The target was a protein from Alteromonas aestuariivivens that contains a tyrosine-specific protein phosphatase domain, and the sequence used may be just one domain of it. The site lay along one of its helices and the neighbouring loops, and the binder was a 91-residue minibinder. All structures and outcomes here were computed, so experiments might show different effects on binding.

Target sequence: MNWISLGGGRICLGPPPFDVDVSWFSQNGISHIATVLGEHEQASEIRQLAAQANAEWLWVSYAHTGSASEGELMHLQQYVVELRQSLAEGAAIYLHCDNTRLRSQLLFYALCHYCGVPSASAYCLLHSIAARPANSVPRKELAWAAALGQSI

Starting binder: NVEEKEPFSAKVNPKKVEKLLKEYGLDVDLEKELSDEEYEEISETLKKYFKEKAGIEVIAVLHFDENGEPSIAVLGENAEEKVKALLKELQ

The predicted pose of the binder on its target:
């Protein structure tokens, strides 16, 4: 897992936490597990895993990539604010979605923009945190995520 | 406090970037829509260039803003200090 220092804390992207040994989270000082899953994607099971890891659980209820209804957009903006607030308090965040890893990358890119990172630099940070993000995230979706972070 | 982890970026002249890439064996037209493979090849070529000229391992990306204007961003140990002059040559 690659770490990025951001907004006073640190953040990484990873697979669904069930694919990670629970002891890894405490060994790496994870304070928060941030879950980007919709209501019907069994996010509540990850809450139990976060409790076992002695980590706070942040649920970002979002089931789609690169689009949102007006109501979803307002909720996503609130989640980005909460993530930045946690980072400002020194959080070590494990950010994940499903096995595609697209939603977590989009949310990270939005978060970078909300934190005031210039877009080229945010794209470079995304490449670092996700290893090879240029091949996995369409440019239209990155533009959408940048606008989301900038609109807050 | 470790500043070498902060990205450094600059706007660049696409014709100078094309010339650089061609010198490293990559022939791309930055005025056309680039494929994911071309973006990856550009990043690998830029990494090789900065390793050769500045002696550092970096992550380097080409990024176009909403107006289609290109920038190169670099992340590496003391990247700003080590690559600023090289990026200025590409402006």
């Amino acid at each position: 897992m690659n770490w990025i220092s951001l907004g006073g804390g640190r953040i990484c992207l990873g697979p669904p936490p069930f694919d990670v040994d629970v002891s890894w989270f405490s060994q790496n000082g994870i304070s928060h597990i941030a879950t980007v899953l919709g209501e019907h994607e069994q996010a509540s099971e990850i809450r139990q895993l976060a409790a076992q890891a002695n980590a706070e659980w942040l649920w970002v209820s979002y089931a789609h990539t690169g689009s949102a209804s007006e109501g979803e957009l307002m909720h996503l903006q609130q989640y980005v604010v909460e993530l930045r607030q946690s980072l400002a308090e020194g959080a070590a965040i494990y950010l994940h979605c499903d096995n595609t890893r697209l939603r977590s990358q989009l949310l990270f890119y939005a978060l970078c923009h909300y934190c005031g990172v210039p877009s080229a630099s945010a794209y470079c940070l995304l490449h670092s945190i996700a290893a090879r993000p240029a091949n996995s995230v369409p440019r239209k979706e990155l533009a959408w995520a940048a606008a989301l972070g900038q609109s807050i | 406090n470790v500043e070498e982890k902060e990205p450094f970026s600059a706007k660049v002249n696409p014709k100078k970037v094309e010339k650089l890439l061609k010198e490293y064996g990559l022939d791309v037209d930055l005025e056309k829509e680039l494929s994911d493979e071309e973006y990856e090849e550009i990043s690998e070529t830029l990494k090789k260039y900065f390793k050769e000229k500045a002696g550092i391992e970096v992550i380097a990306v080409l990024h176009f803003d909403e107006n289609g204007e290109p920038s190169i961003a670099v992340l590496g140990e003391n990247a700003e200090e080590k690559v600023k002059a090289l990026l200025k040559e590409l402006q």

At the start, the binder's second and third strands laid I59, V61, H63 and A73 against the target helix running from S119 to S128. The binder's P7 and S9 met that helix around S121, while D36, Y39 and E40, on the binder's second helix, reached the target's N135 and R139.

The first design, V74Y, was strongly disfavored by the calculation. V74, on the binder's third strand, only grazed the target's C124, and tyrosine did no more. Elsewhere, the binder's S9 lost its hydrogen bond to the target's S121. The large ring may have disturbed the binder's own packing while adding nothing to the interface.

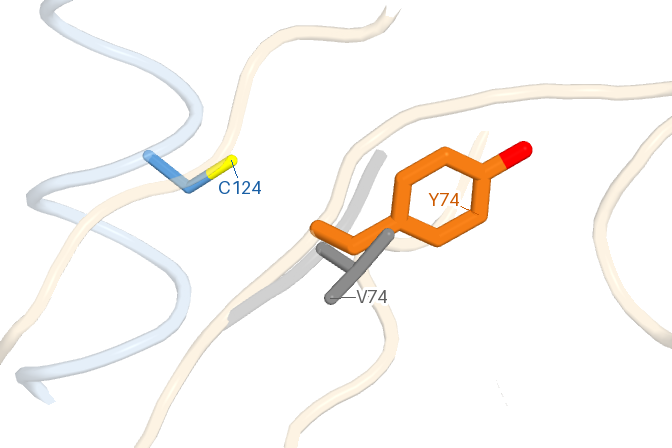
The V74Y swap near the target's C124, with the old side chain gray, the new one orange and target residues blue. Only one of the repeated predictions is pictured each time, with dashes for its possible hydrogen bonds; the description keeps to bonds found in a majority of the models.

Next came L62N with L75H, a pair the calculation heavily disfavored. L62, on the second strand, had brushed the target's Y123, and L75, on the third, had brushed C124, L125 and S128. Afterwards the binder could not be placed reliably. Polar replacements for two leucines may have weakened its hydrophobic core, though either swap could have been responsible.

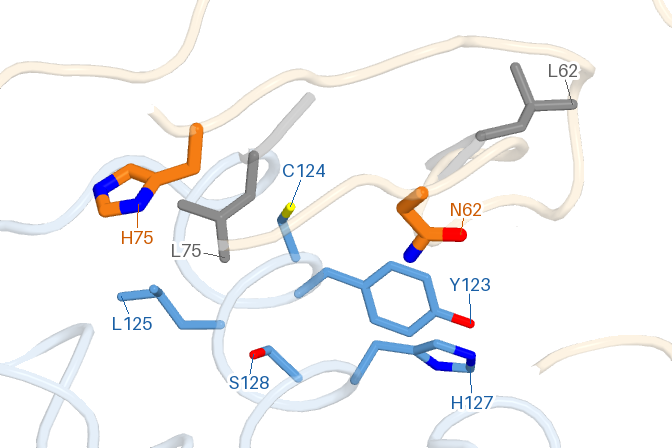
L75H and L62N, with the target's Y123, C124, L125, H127 and S128.

L62M alone was neither favored nor disfavored, and the starting binder remained the best design so far. Methionine skimmed the target's Y123 just as leucine had. Both are hydrophobic and similar in size, which probably made them interchangeable here.

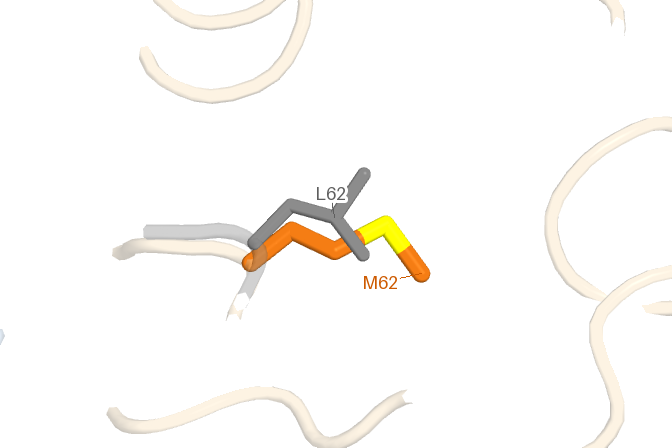
L62M, with no target residue close enough to be drawn.

With I59Y, the calculation disfavored the design by a wide margin. On the second strand, I59 had rested against the target's C124, H127 and S128, but tyrosine kept only S128. The binder's A73 also lost touch with C124. The long aromatic side chain probably could not settle against the helix as isoleucine did.

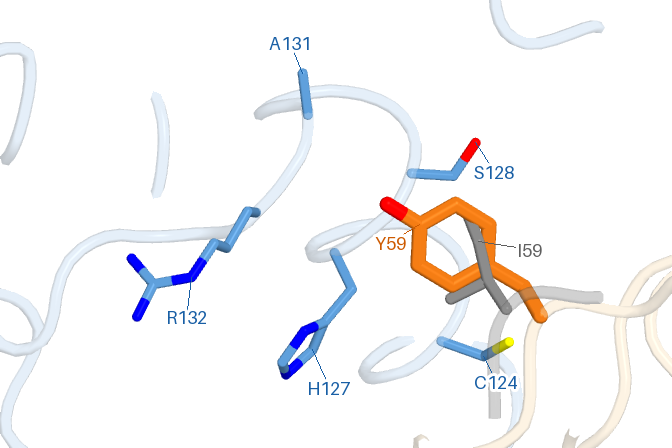
I59Y beside the target's C124, H127, S128, A131 and R132.

N1S and S9E together were favored, giving a new best design so far. Position 1 had no lasting target contact in either form. On the first strand, S9 had hydrogen-bonded to the target's S121; glutamate kept a bond to that residue, added one to its backbone and lay against P118. The binder's P7 also gained contact with C124. A carboxylate suits the start of a helix, where backbone NH groups lack partners, so S9E was the likelier cause, although it was not tested alone. Both swaps were carried forward.

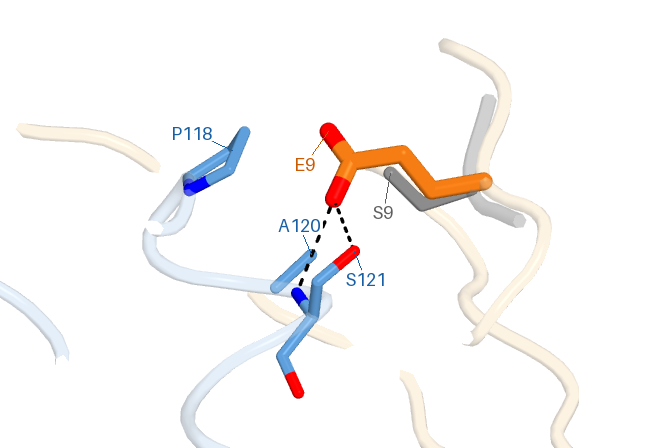
S9E with the target's P118, A120 and S121.

The calculation strongly disfavored the combination of P7K and D36Y. P7, in the binder's opening loop, had nestled against the target's S121, C124 and L125, and D36 had hydrogen-bonded to the backbone of R139. The variant had no dependable placement. Lysine gave up proline's compact, rigid ring, and tyrosine removed a negative charge near an arginine. Either loss could have mattered.

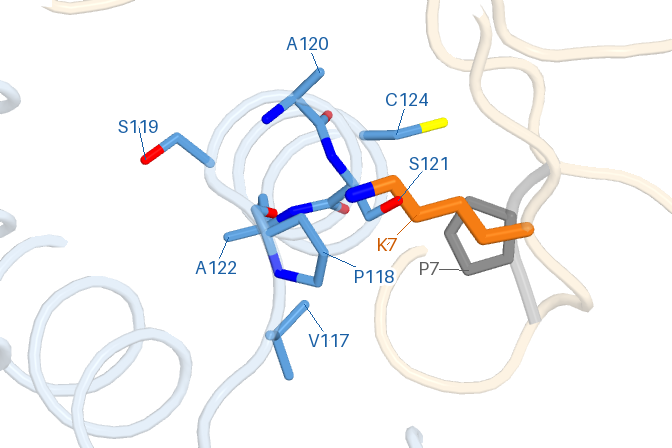
P7K, with the variant laid onto the earlier design's pose, near the target's P118, A120, S121 and C124.

E3H with E66D was favored, and both swaps joined the best design so far. These loop positions made no steady contact with the target before or after, so the contacts did not explain the gain.

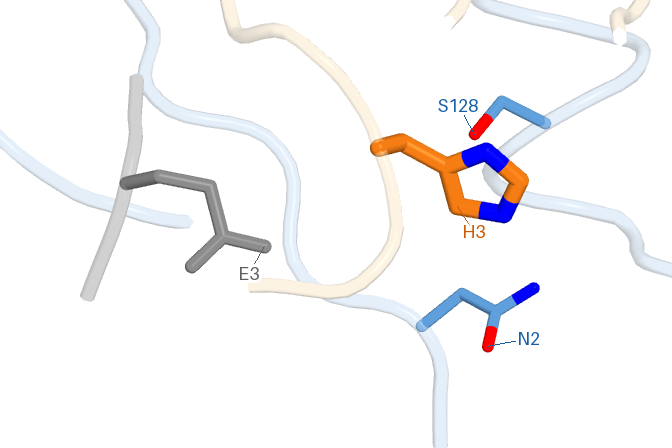
E3H near the target's N2 and S128, with the old binder laid onto the new pose.

H63D was favored by the calculation and was kept. Histidine, on the second strand, had leaned on the target's S119, A120 and Y123. Aspartate gave up Y123 but stayed against the other two, hydrogen-bonded to S119 and formed a salt bridge with R139. Elsewhere, the binder's E9 gained contact with A120, and D36 met P138 and hydrogen-bonded to the backbone of R139. This swap was made alone, so the predicted gain belonged to it. A short acidic side chain apparently suited a spot between a serine hydroxyl and a positive charge.

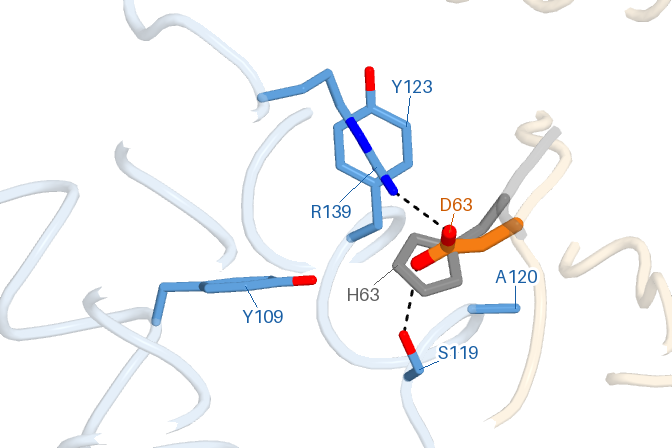
H63D among the target's Y109, S119, A120, Y123 and R139.

Combining H3Y and E40I left the calculation indifferent, and neither was kept. H3 had lain at the fringe of the target's W3 and S5, and tyrosine only skimmed W3. E40 by then hydrogen-bonded to the target's Y123 and H127 and rested on A134 and N135, whereas isoleucine retained only the N135 contact. Those hydrogen bonds therefore seemed dispensable, unless the other swap offset their loss.

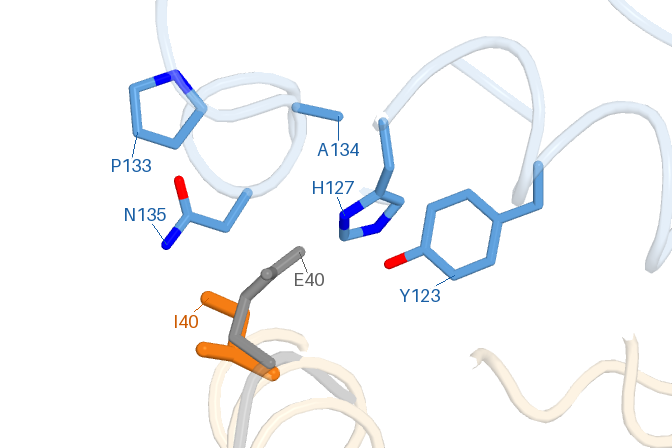
E40I beside the target's Y123, H127, A134 and N135.

E40Q paired with L62A was heavily disfavored. Glutamine traded E40's bonds to the target's Y123 and H127 for one to N135. Alanine at 62 grazed R139 instead of Y123, and the binder's D63 no longer pressed against S119. Since the design with isoleucine at 40 had held level without those bonds, suspicion fell more on L62A, which may have left a cavity inside the binder.

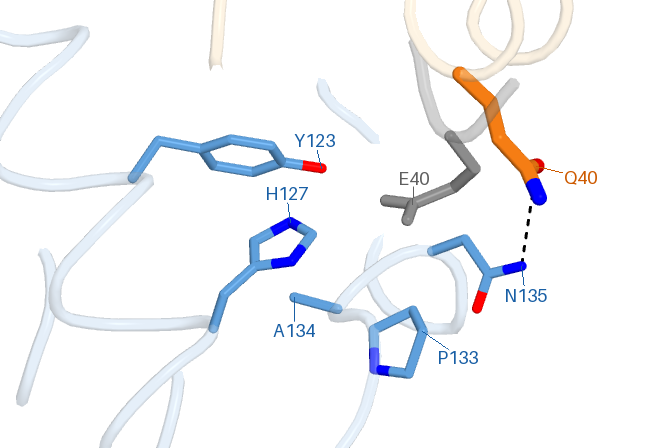
E40Q with the target's Y123, H127, A134 and N135.

A73V, on the third strand, was strongly disfavored by the calculation. Alanine had sat against the target's A120 and C124, and with valine no trustworthy complex emerged. Two extra methyl groups made the difference, which suggested that the strand lay too close to the target helix to admit a branched side chain.

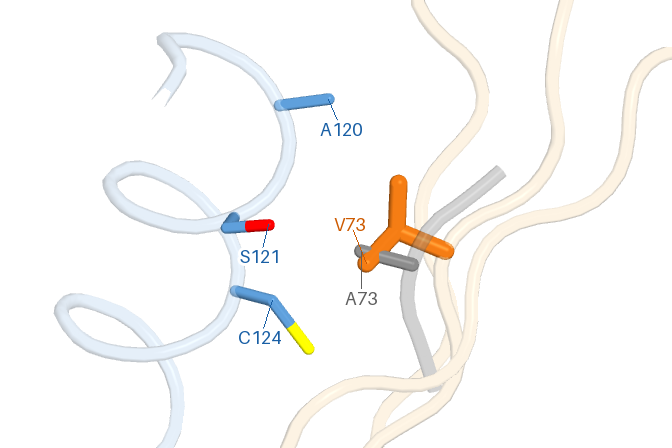
A73V facing the target's A120, S121 and C124.

The next design carried A54G and D63Y, and the calculation sharply disfavored it. A54, on the second helix, had no regular target contact, while D63 had bonded to the target's S119 and paired with R139. The variant's position on the target was uncertain. A bulky, uncharged tyrosine could not have kept that salt bridge, making it a plausible cause, but glycine may also have loosened the binder's helix.

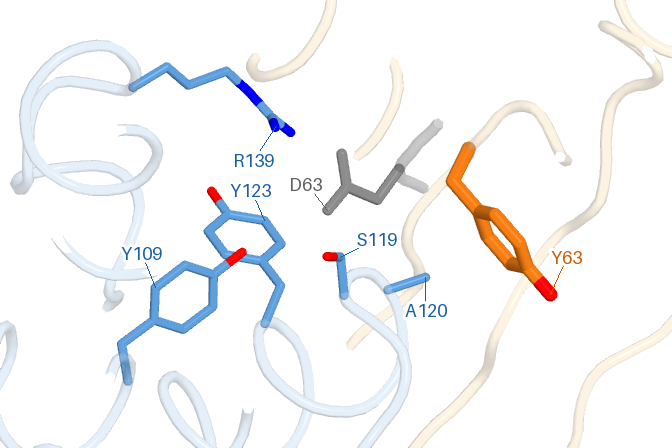
D63Y with the target's Y109, S119, A120, Y123 and R139.

F64I with A73K was disfavored by a large margin. Position 64, on the second strand, went from a glancing contact with the target's S119 to one with R139. Lysine at 73 kept C124 but lost A120, and the whole binder shifted. Its H3 and K5 found new contacts, with the target's S5 and L125 and with S121 respectively. However, P7 left L125, and E9 lost both A120 and its bond to the S121 backbone. This fitted the idea that position 73 had little room, although F64I may have contributed.

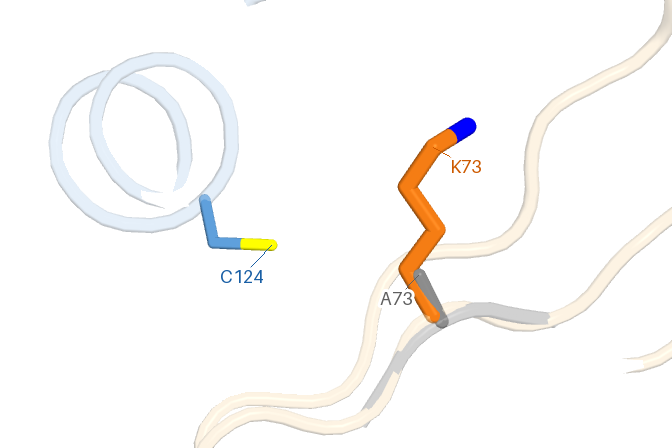
A73K by the target's C124, with the old binder laid onto the new pose.

When I59V accompanied A73V, the design was strongly disfavored. The original residues had together covered the target's A120, C124, H127 and S128, and the variant could not be positioned with confidence. A73V had done as much alone, so this showed only that trimming position 59 did not rescue it.

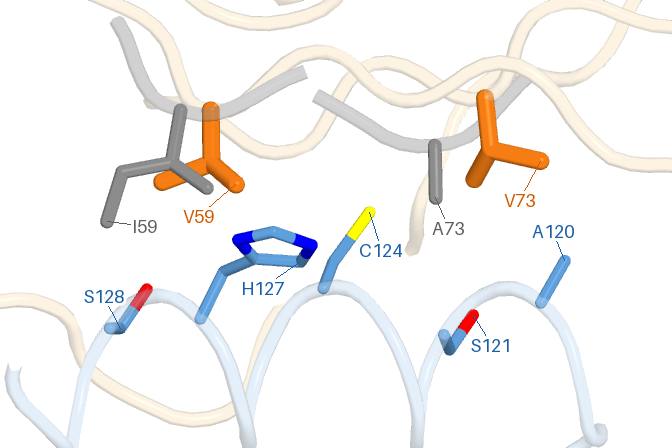
I59V and A73V along the target's A120, S121, C124, H127 and S128.

V2I and E44W made no appreciable difference to the calculation and were not carried forward. Isoleucine reached the target's W3 and R10, where valine had made no lasting contact. On the second helix, tryptophan lay against the target's P133, which glutamate had only brushed. Extra contact at the rim thus brought no predicted gain in binding.

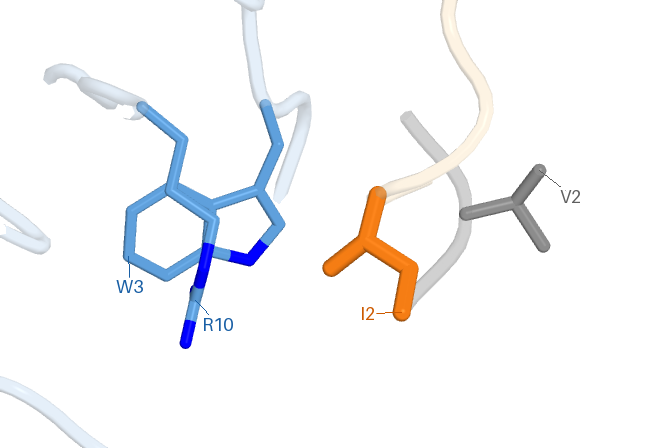
V2I next to the target's W3 and R10.

E40M with I59H was neither favored nor disfavored, leaving the best design so far unchanged. Methionine replaced E40's hydrogen bonds with packing against the target's H127 and S136. Histidine at 59 lost C124 but held H127 and S128. Its smaller ring perhaps fitted where tyrosine's had not, though the two swaps could have offset each other.

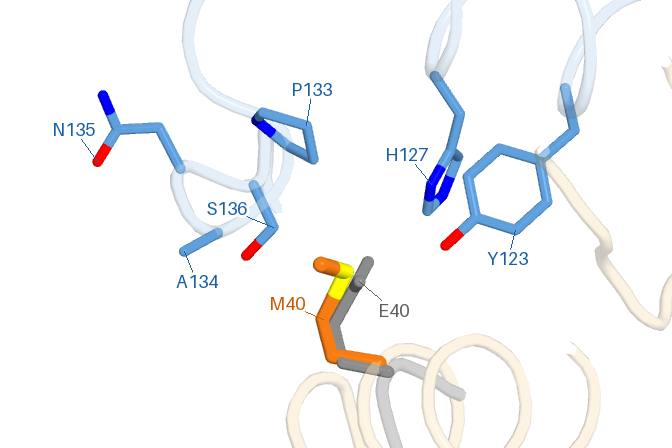
E40M with the target's Y123, H127, N135 and S136.

The calculation disfavored E4D combined with V61L. In the opening loop, aspartate hydrogen-bonded to the target's S5, which glutamate had scarcely reached. On the second strand, leucine touched the same Y123, C124 and H127 as valine. The contacts did not account for the setback, though leucine may have fitted less comfortably, being larger and less suited to a strand.

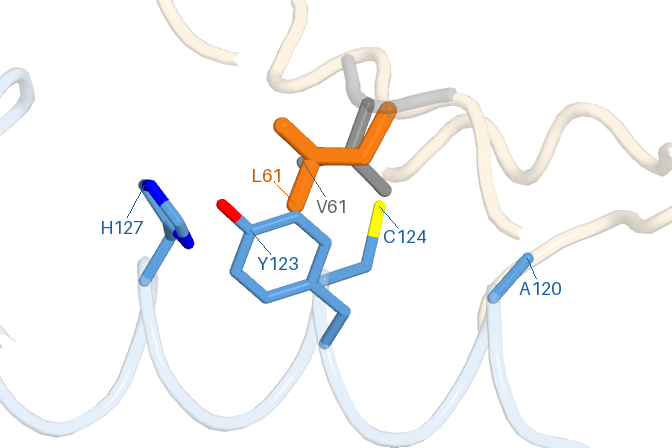
V61L against the target's A120, Y123, C124 and H127.

The best design overall was the one completed by H63D, which also carried N1S, S9E, E3H and E66D. The calculation favored it far above the start, and its interface was predicted with confidence.

Final binder: SVHEKEPFEAKVNPKKVEKLLKEYGLDVDLEKELSDEEYEEISETLKKYFKEKAGIEVIAVLDFDDNGEPSIAVLGENAEEKVKALLKELQ

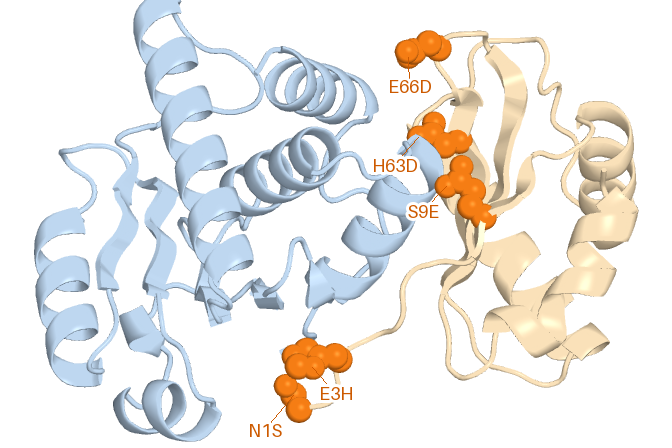
The whole final complex, with the target pale blue, the binder pale orange and side chains that differ from the start as orange spheres.

For this target, the predictions favored a close-fitting nonpolar face against the helix around C124, with acidic groups near the helix's start. On the binder, that meant alanine at 73 against the target's A120 and C124, valine at 61 against Y123, C124 and H127, isoleucine at 59, and proline at 7. Aspartate at 63, linking the target's S119 and R139, had the clearest support among the gains, and glutamate at 9 probably helped by bonding to S121. The binder's D36 and Y39 also held R139, though D36 was changed only in a pair and Y39 never. E40 bonded to the target's Y123 and H127, but hydrophobic replacements were tolerated in paired swaps.

The predictions argued against enlarging position 73 and against tyrosine at 59 or 74. Less certainly, they discouraged tyrosine at 63 and small or polar residues in place of the leucines at 62 and 75. They favored preserving the central fit and pairing with the polar groups beside it over adding bulk at the rim.